# Designing a nanobody against a head decoration protein

Target, a head decoration protein from Alphaproteobacteria (possibly a single domain): MENATMQTRNLAFLLSEAAGRRSRSIVTIANGAGKLAAGTVLGKVTATGEYVPASDAEVVGKEGAETAVAILAYGVDATDQAVEVTAIDRDAEAKLPMLSFDASVADQPKTDAKVAQLNAVGIRVR

Starting nanobody, numbered sequentially: EVQLVESGGGLVQPGGSLRLSCAASGFTIRLHVMSWVRQAPGKGLEWIGRIYAAGNIKYNPSLKSLVTISRDNSKNTLYLQMNSLRAEDTATYYCARDKSYYGYMEYWGQGTTVTVSS

Predicted complex (target, then binder):
């Protein structure tokens, strides 16, 4: 068992959102995605409709998820089963330092690309 | 304690239809990828299709017109509807808990045998 001293607080990345929580949707995090902190940048697998951390490039079997389209609102553990959970997927503003990116998003140009993708769906990242 | 129990197999005439059931215990099927697989006598395993936790279904293209996968989450049961059965559909049919994103089946049922014969 690996203990964490501190965990990212739910919604800590969120600066603002549309009234009535219109920025939120319930999404399915794919079985096997592991422990994901609030603020994880997500892509959607086209074939399955399930969400995983948004990779830098297309991954076989997870096609579509390389495009960032949402941010995980609450931490989850999807190691052994899928998890239905709130994500911010539109009409919001987010704190860049509070976001978590997939390990493949390993430098500033790759991070900038994910930020641009989030901006394109109406999530302004600062 | 994960168990998968298939049922509904048997002898059916060509052109007939059959619905197979897979009762799951020890886990919630809604939260897992579930697959049907068959094995004809003397042949290897043939994947039929899968249903993802979000509800999307993917079929083996060669079988797509012949089968329908569904589930009843309140009964924790997976179904395979087969129509217009032919002799080549004679096989043992298995359900499996599928780790599709990782490329393997982690639990299998014991199978139910379907025989299509005049």
């Amino acid at each position: 068992m690996e203990n964490a001293t501190m965990q990212t607080r739910n919604l800590a990345f969120l600066l603002s959102e549309a009234a009535g929580r219109r920025s939120r949707s319930i999404v399915t995090i794919a079985n096997g995605a592991g422990k994901l902190a609030a603020g994880t940048v997500l892509g959607k697998v086209t074939a399955t409709g399930e969400y995983v951390p948004a990779s830098d490039a297309e991954v076989v079997g997870k096609e579509g998820a390389e495009t960032a389209v949402a941010i995980l609102a609450y931490g989850v553990d999807a190691t052994d089963q899928a998890v239905e959970v709130t994500a911010i997927d539109r009409d919001a503003e987010a704190k860049l330092p509070m976001l978590s990116f997939d390990a493949s998003v390993a430098d500033q140009p790759k991070t900038d690309a994910k930020v641009a993708q989030l901006n394109a769906v109406g999530i302004r990242v600062r | 304690e994960v168990q998968l129990v298939e049922s509904g197999g048997g002898l059916v005439q060509p052109g007939g239809s059959l619905r197979l059931s897979c009762a799951a215990s020890g886990f919630t099927i809604r939260l897992h990828v579930m697959s049907w697989v068959r094995q004809a006598p003397g042949k290897g395993l043939e994947w039929i299709g899968r249903i993802y936790a979000a509800g999307n279904i993917k079929y083996n293209p060669s079988l797509k017109s012949l089968v329908t996968i569904s589930r009843d989450n309140s009964k924790n049961t997976l179904y395979l509807q087969m129509n217009s059965l032919r002799a080549e559909d004679t096989a043992t049919y298995y359900c499996a808990r599928d780790k599709s994103y990782y490329g393997y089946m982690e639990y299998w049922g014991q199978g139910t045998t379907v025989t299509v014969s005049s």

All structures and binding changes described here were computed, not measured.

1. Scoring placed L31I/N56D/Y102R far below the starting design in predicted binding. Originally, binder L31 lay against target Q81, N56 hydrogen-bonded to the target backbone at A47 and T48, and Y102 did so at G32. Aspartate lacks asparagine's side-chain hydrogen-bond donor, which may have mattered, but the variant could not be positioned reliably.

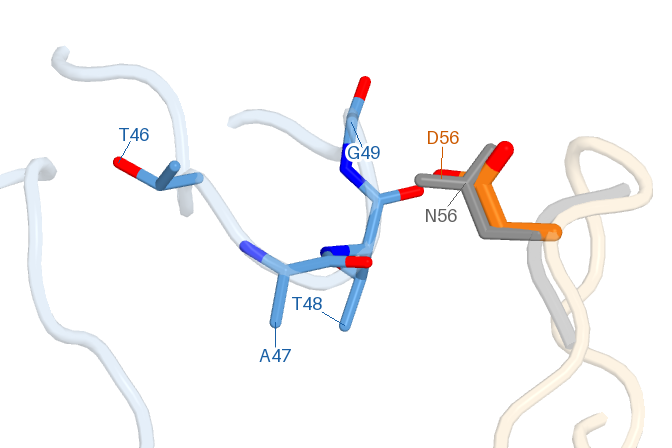
N56D laid onto the earlier pose near target T46 to G49, with the old side chain gray, the new one orange and target residues blue. Throughout, dashed lines are the polar contacts of just the one model drawn; only those that persist from model to model count as bonds in the text.

2. Relative to the starting design, L31K/A54N/N56L made the predicted interaction much weaker. Binder A54 had fitted against target T28 and E50, its backbone hydrogen-bonding to E50. Asparagine may have crowded that spot, and leucine could not supply N56's side-chain hydrogen bonds, though no dependable pose emerged to check either idea.

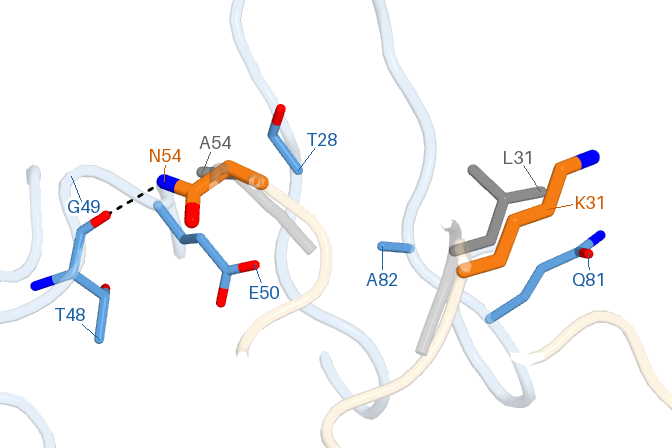
A54N and L31K near target T28, E50, Q81 and A82.

3. The L31Y/N56Y/Y101L variant was predicted to bind worse than the starting design. Binder Y101, in CDR3, had touched target A30, V45, T48 and K62 and hydrogen-bonded to T48 and E50. Leucine has neither ring nor hydroxyl, but with three replacements and an uncertain pose, the cause stayed open.

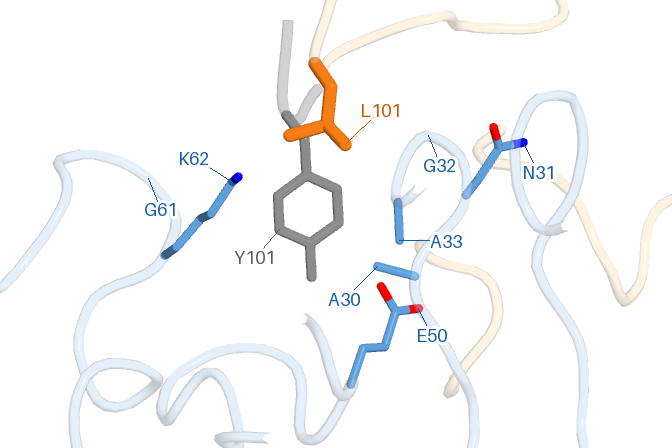
Y101L near target A30, E50, G61 and K62.

4. Predicted binding for L31N/Y52F/K99I fell far below that of the starting design. Binder Y52 had rested on target T48 and E50, and binder K99 had hydrogen-bonded to target N31. The replacements removed a hydroxyl and an amine and made position 31 polar; the new contacts could not be established.

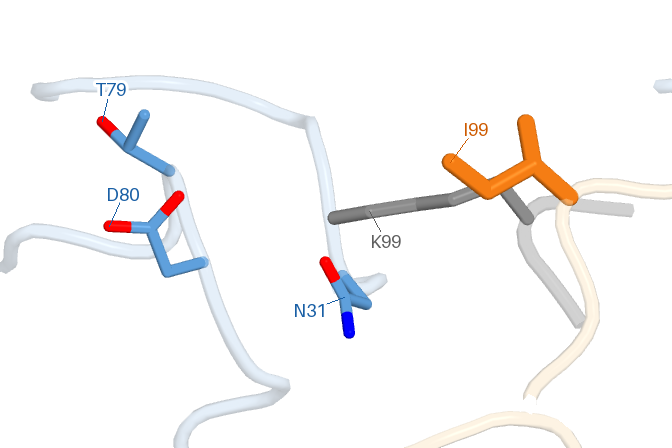
K99I laid onto the earlier pose near target N31, T79 and D80.

5. L31I/A54P/Y101I made the modelled interaction much weaker than the starting design's. Proline has no backbone NH, so it plausibly broke the hydrogen bond from binder position 54 to target E50, while isoleucine removed Y101's ring. No trustworthy pose was available to separate these effects.

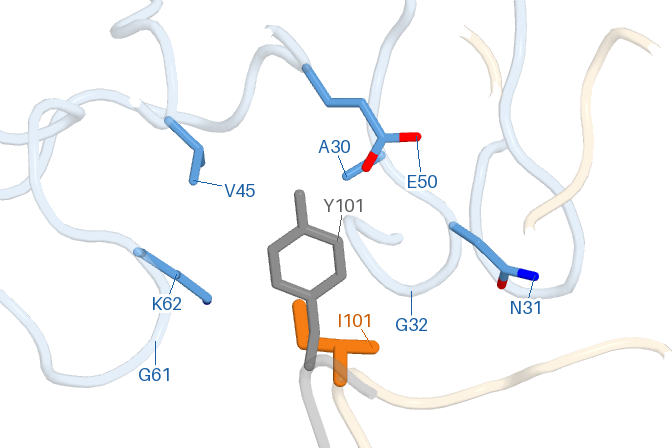
Y101I near target A30, V45, E50 and K62.

6. The L31F/V33W/Y101F variant was predicted to bind far better than the starting design and became the best design so far. In CDR1, F31 kept the backbone hydrogen bond to target A82 and packed against both Q81 and A82. Where V33 had made no lasting contact, W33 reached target T48 and hydrogen-bonded to E50. F101 gave up the tyrosine's contacts and lay against target G61, and binder H32, K99 and Y102 lost hydrogen bonds. Tryptophan may have taken over Y101's role at target T48 and E50, although no replacement was tested alone.

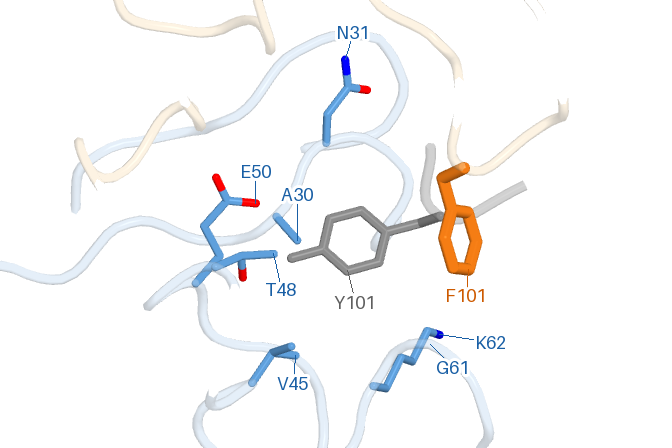
Y101F near target T48, E50, G61 and K62.

7. Scoring put H32F/Y52I/Y102T far below the best design so far in predicted binding. Binder H32 had leaned on target Q81 and Y52 on target T48, whereas Y102 only grazed target G32. Without a credible pose, the contacts could not explain the drop.

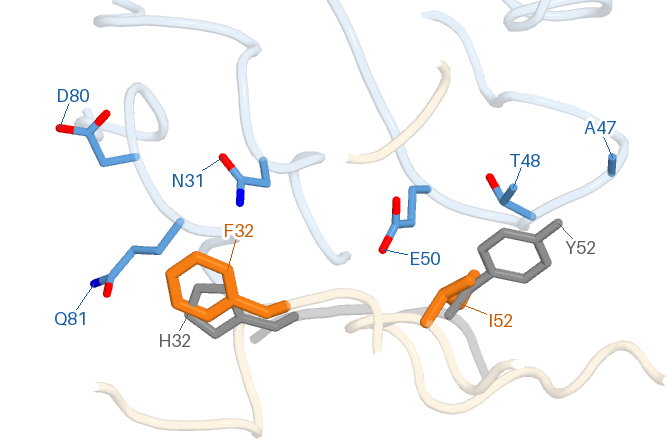
H32F and Y52I near target N31, T48, E50 and Q81.

8. Relative to the best design so far, R30I/F31M/Y52S weakened the predicted interaction. I30 lost the arginine's salt bridge to target E84 and hydrogen bond to target T28, and M31 no longer packed against target A82. S52 gained a hydrogen bond to the target backbone at T48, but binder N56 lost its own there, and A54 lost its bond to target E50. The losses apparently outweighed the gains.

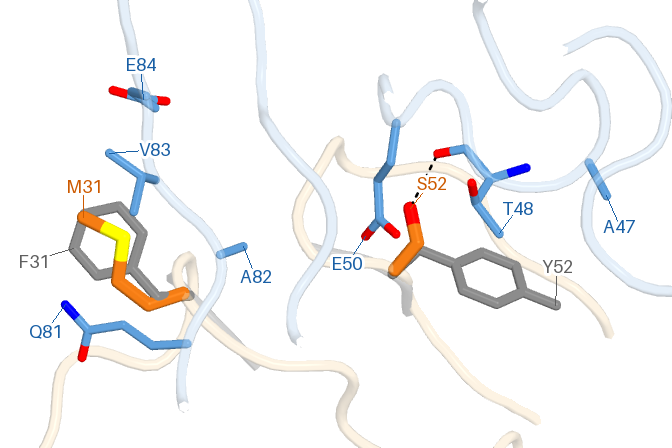
F31M and Y52S near target T48, E50, Q81 and A82.

9. G103K was predicted to bind better than the best design so far and was carried forward. Neither residue at this CDR3 position touched the target steadily. Elsewhere, binder H32 regained its hydrogen bond to target N31, and F101 settled against target A30 and K62. Replacing a flexible glycine may have steadied the loop, helping indirectly.

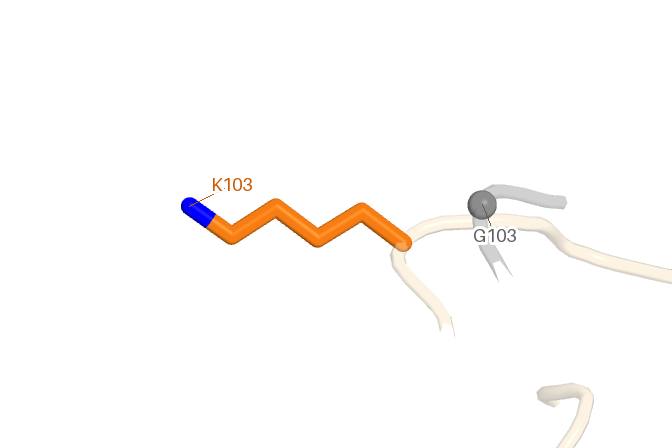
G103K, with no target residue close enough to draw.

10. W33Y ranked far below the best design so far in computed binding. Tyrosine still touched and hydrogen-bonded to target E50, and it added contacts with target N31, but it lost the packing against T48. Binder A54 also parted from target G49. This single replacement suggested that the fit of tryptophan's larger ring mattered more than extra hydrogen bonds.

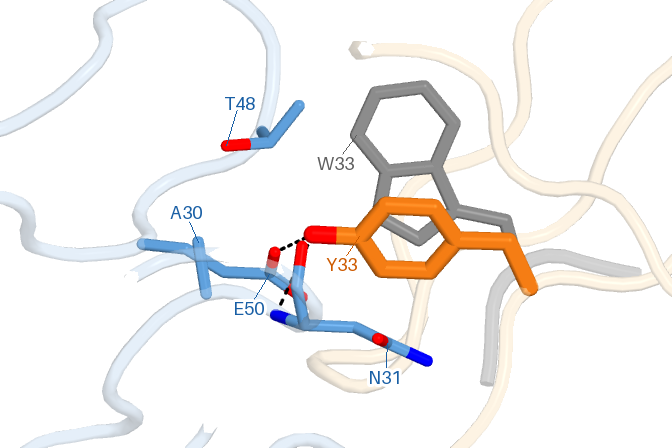
W33Y near target A30, N31, T48 and E50.

11. T28K/H32F/Y102T strengthened the predicted interaction over the best design so far, and all three replacements were kept. Binder positions 28 and 102 had no lasting contact before or after. F32 stayed against target Q81 without histidine's hydrogen bond to target N31, and neighbouring F31 gained contact with target E84, so CDR1 may have fitted more snugly. Since H32F and Y102T also appeared in variant 7, Y52I became the likelier culprit there, although the backgrounds differed.

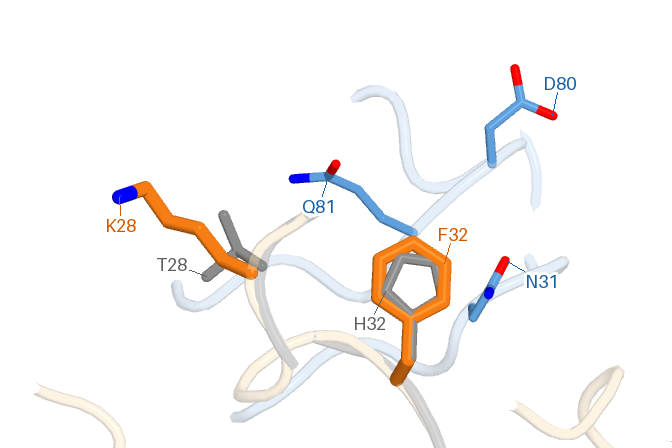
H32F and T28K near target N31, D80 and Q81.

12. The A53V variant was predicted to bind far worse than the best design so far. In CDR2, A53's backbone had hydrogen-bonded to target E50. Valine pressed against target T28, E50 and A82 but lost that bond, while binder F31 lost packing against target A82 and E84, and A54 against target T28. The branched side chain probably acted as a wedge, displacing its neighbours.

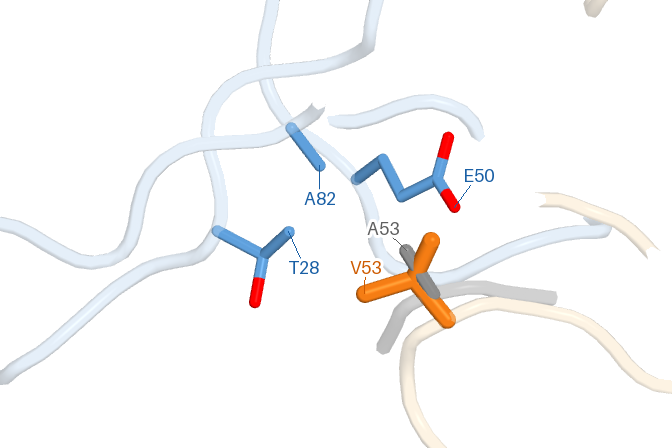
A53V near target T28, E50 and A82.

13. Scoring left K58E about level with the best design so far in predicted binding, and it was not adopted. Neither side chain at this CDR2 position engaged the target steadily, which probably explained why reversing the charge mattered so little.

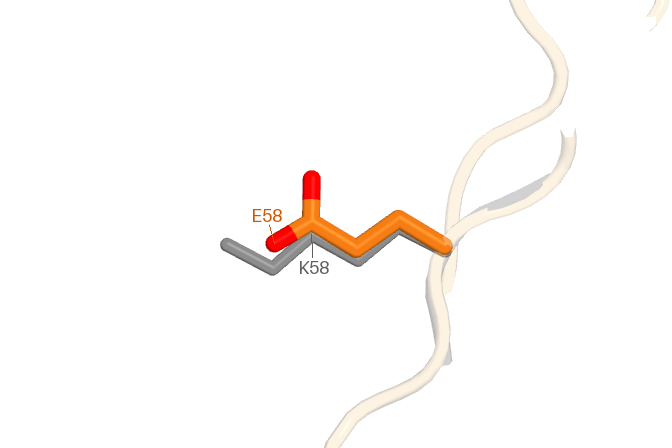
K58E, with no target residue near enough to show.

14. Compared with the best design so far, Y52L/A54Q/S100L made the modelled interaction much weaker. Binder Y52 had contacted target T48, A54 had nestled against target T28, G49 and E50, and S100 had only brushed target N31. Glutamine may have been too large for alanine's place, but the variant's position was too uncertain to tell.

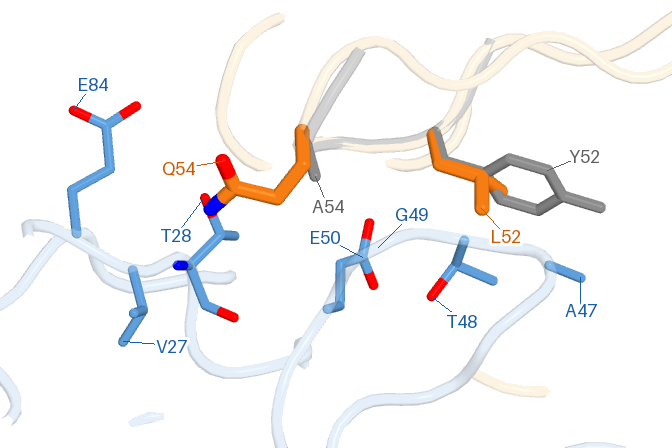
A54Q and Y52L laid onto the earlier pose near target T28, T48, G49 and E50.

15. The R30F/F31Y/N56Q variant was expected to bind worse than the best design so far. F30 touched target E84 but could not form arginine's salt bridge. Y31 kept its contacts with target Q81 and A82 but lost E84. Q56 remained against target T48 without asparagine's hydrogen bonds to the A47 and T48 backbone. Simple contact seemed a poor substitute for well-placed polar bonds.

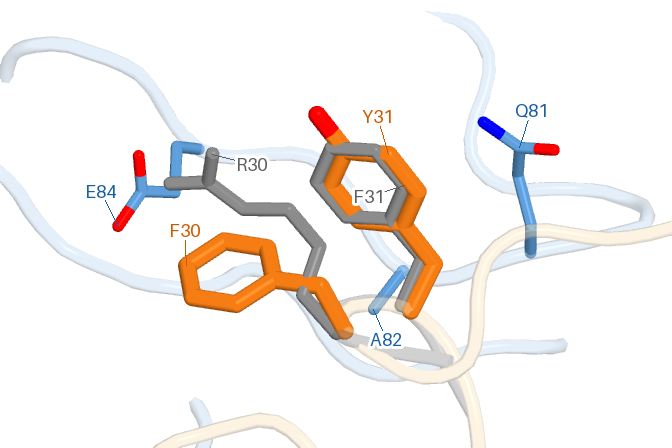
F31Y and R30F near target Q81, A82 and E84.

16. Predicted binding for R30N/Y52R/S100F came out far below the best design so far. The binder shifted: N30 lost the link to target E84, R52 left target T48 for salt bridges with target E58 and E66, and F100 met target T67 and Q117. Binder F31 lost packing against target A82 and E84, and W33 against T48. The new contacts apparently did not compensate for the disturbed fit.

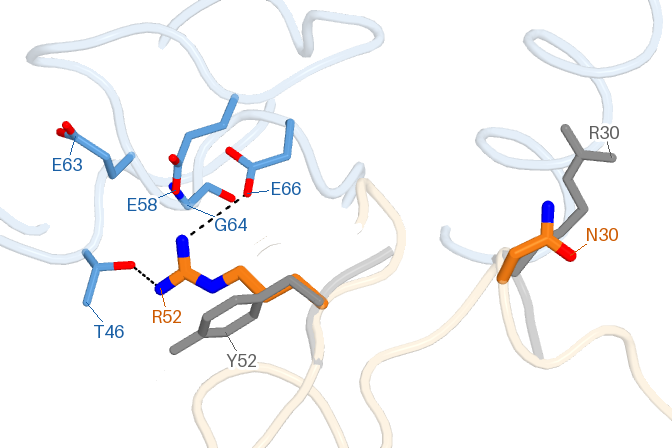
Y52R and R30N, with the old binder laid onto the new pose, near target T46, E58 and E66.

The best design overall was variant 11, carrying T28K/L31F/H32F/V33W/Y101F/Y102T/G103K, and it was predicted to bind far better than the starting nanobody.

Final sequence: EVQLVESGGGLVQPGGSLRLSCAASGFKIRFFWMSWVRQAPGKGLEWIGRIYAAGNIKYNPSLKSLVTISRDNSKNTLYLQMNSLRAEDTATYYCARDKSFTKYMEYWGQGTTVTVSS

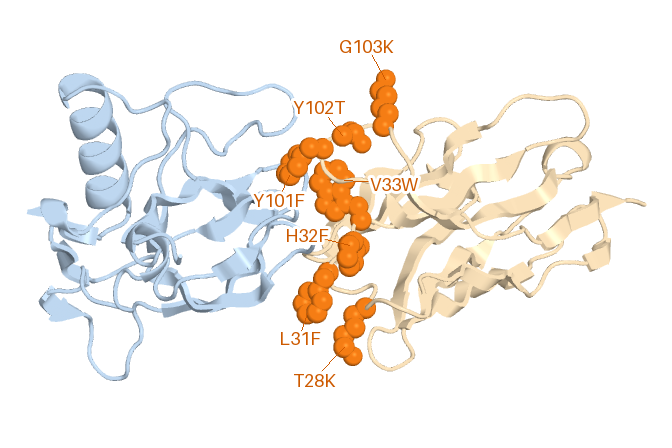
The whole final complex, with the target pale blue, the binder pale orange and side chains that differ from the start as orange spheres.

The predictions favored a binder that held two target patches, A47 to E50 and Q81 to E84, mainly through CDR1 and CDR2. The clearest preferences, each tested by a single replacement, were tryptophan over tyrosine at binder position 33, against target T48 and E50; alanine over valine at 53, with its backbone bonded to E50; and lysine over glycine at 103, outside direct contact.

Combined replacements gave more tentative support to arginine at binder position 30 for the salt bridge to target E84, phenylalanines at 31 and 32 around target Q81, tyrosine at 52 against target T48, a small residue at 54, asparagine at 56 for bonds to the target backbone, and phenylalanine at 101 against target A30 and K62. The predictions disfavored adding bulk at binder positions 53 and 54, replacing Y52, and giving up the polar bonds of R30 and N56, even when new contacts appeared in exchange.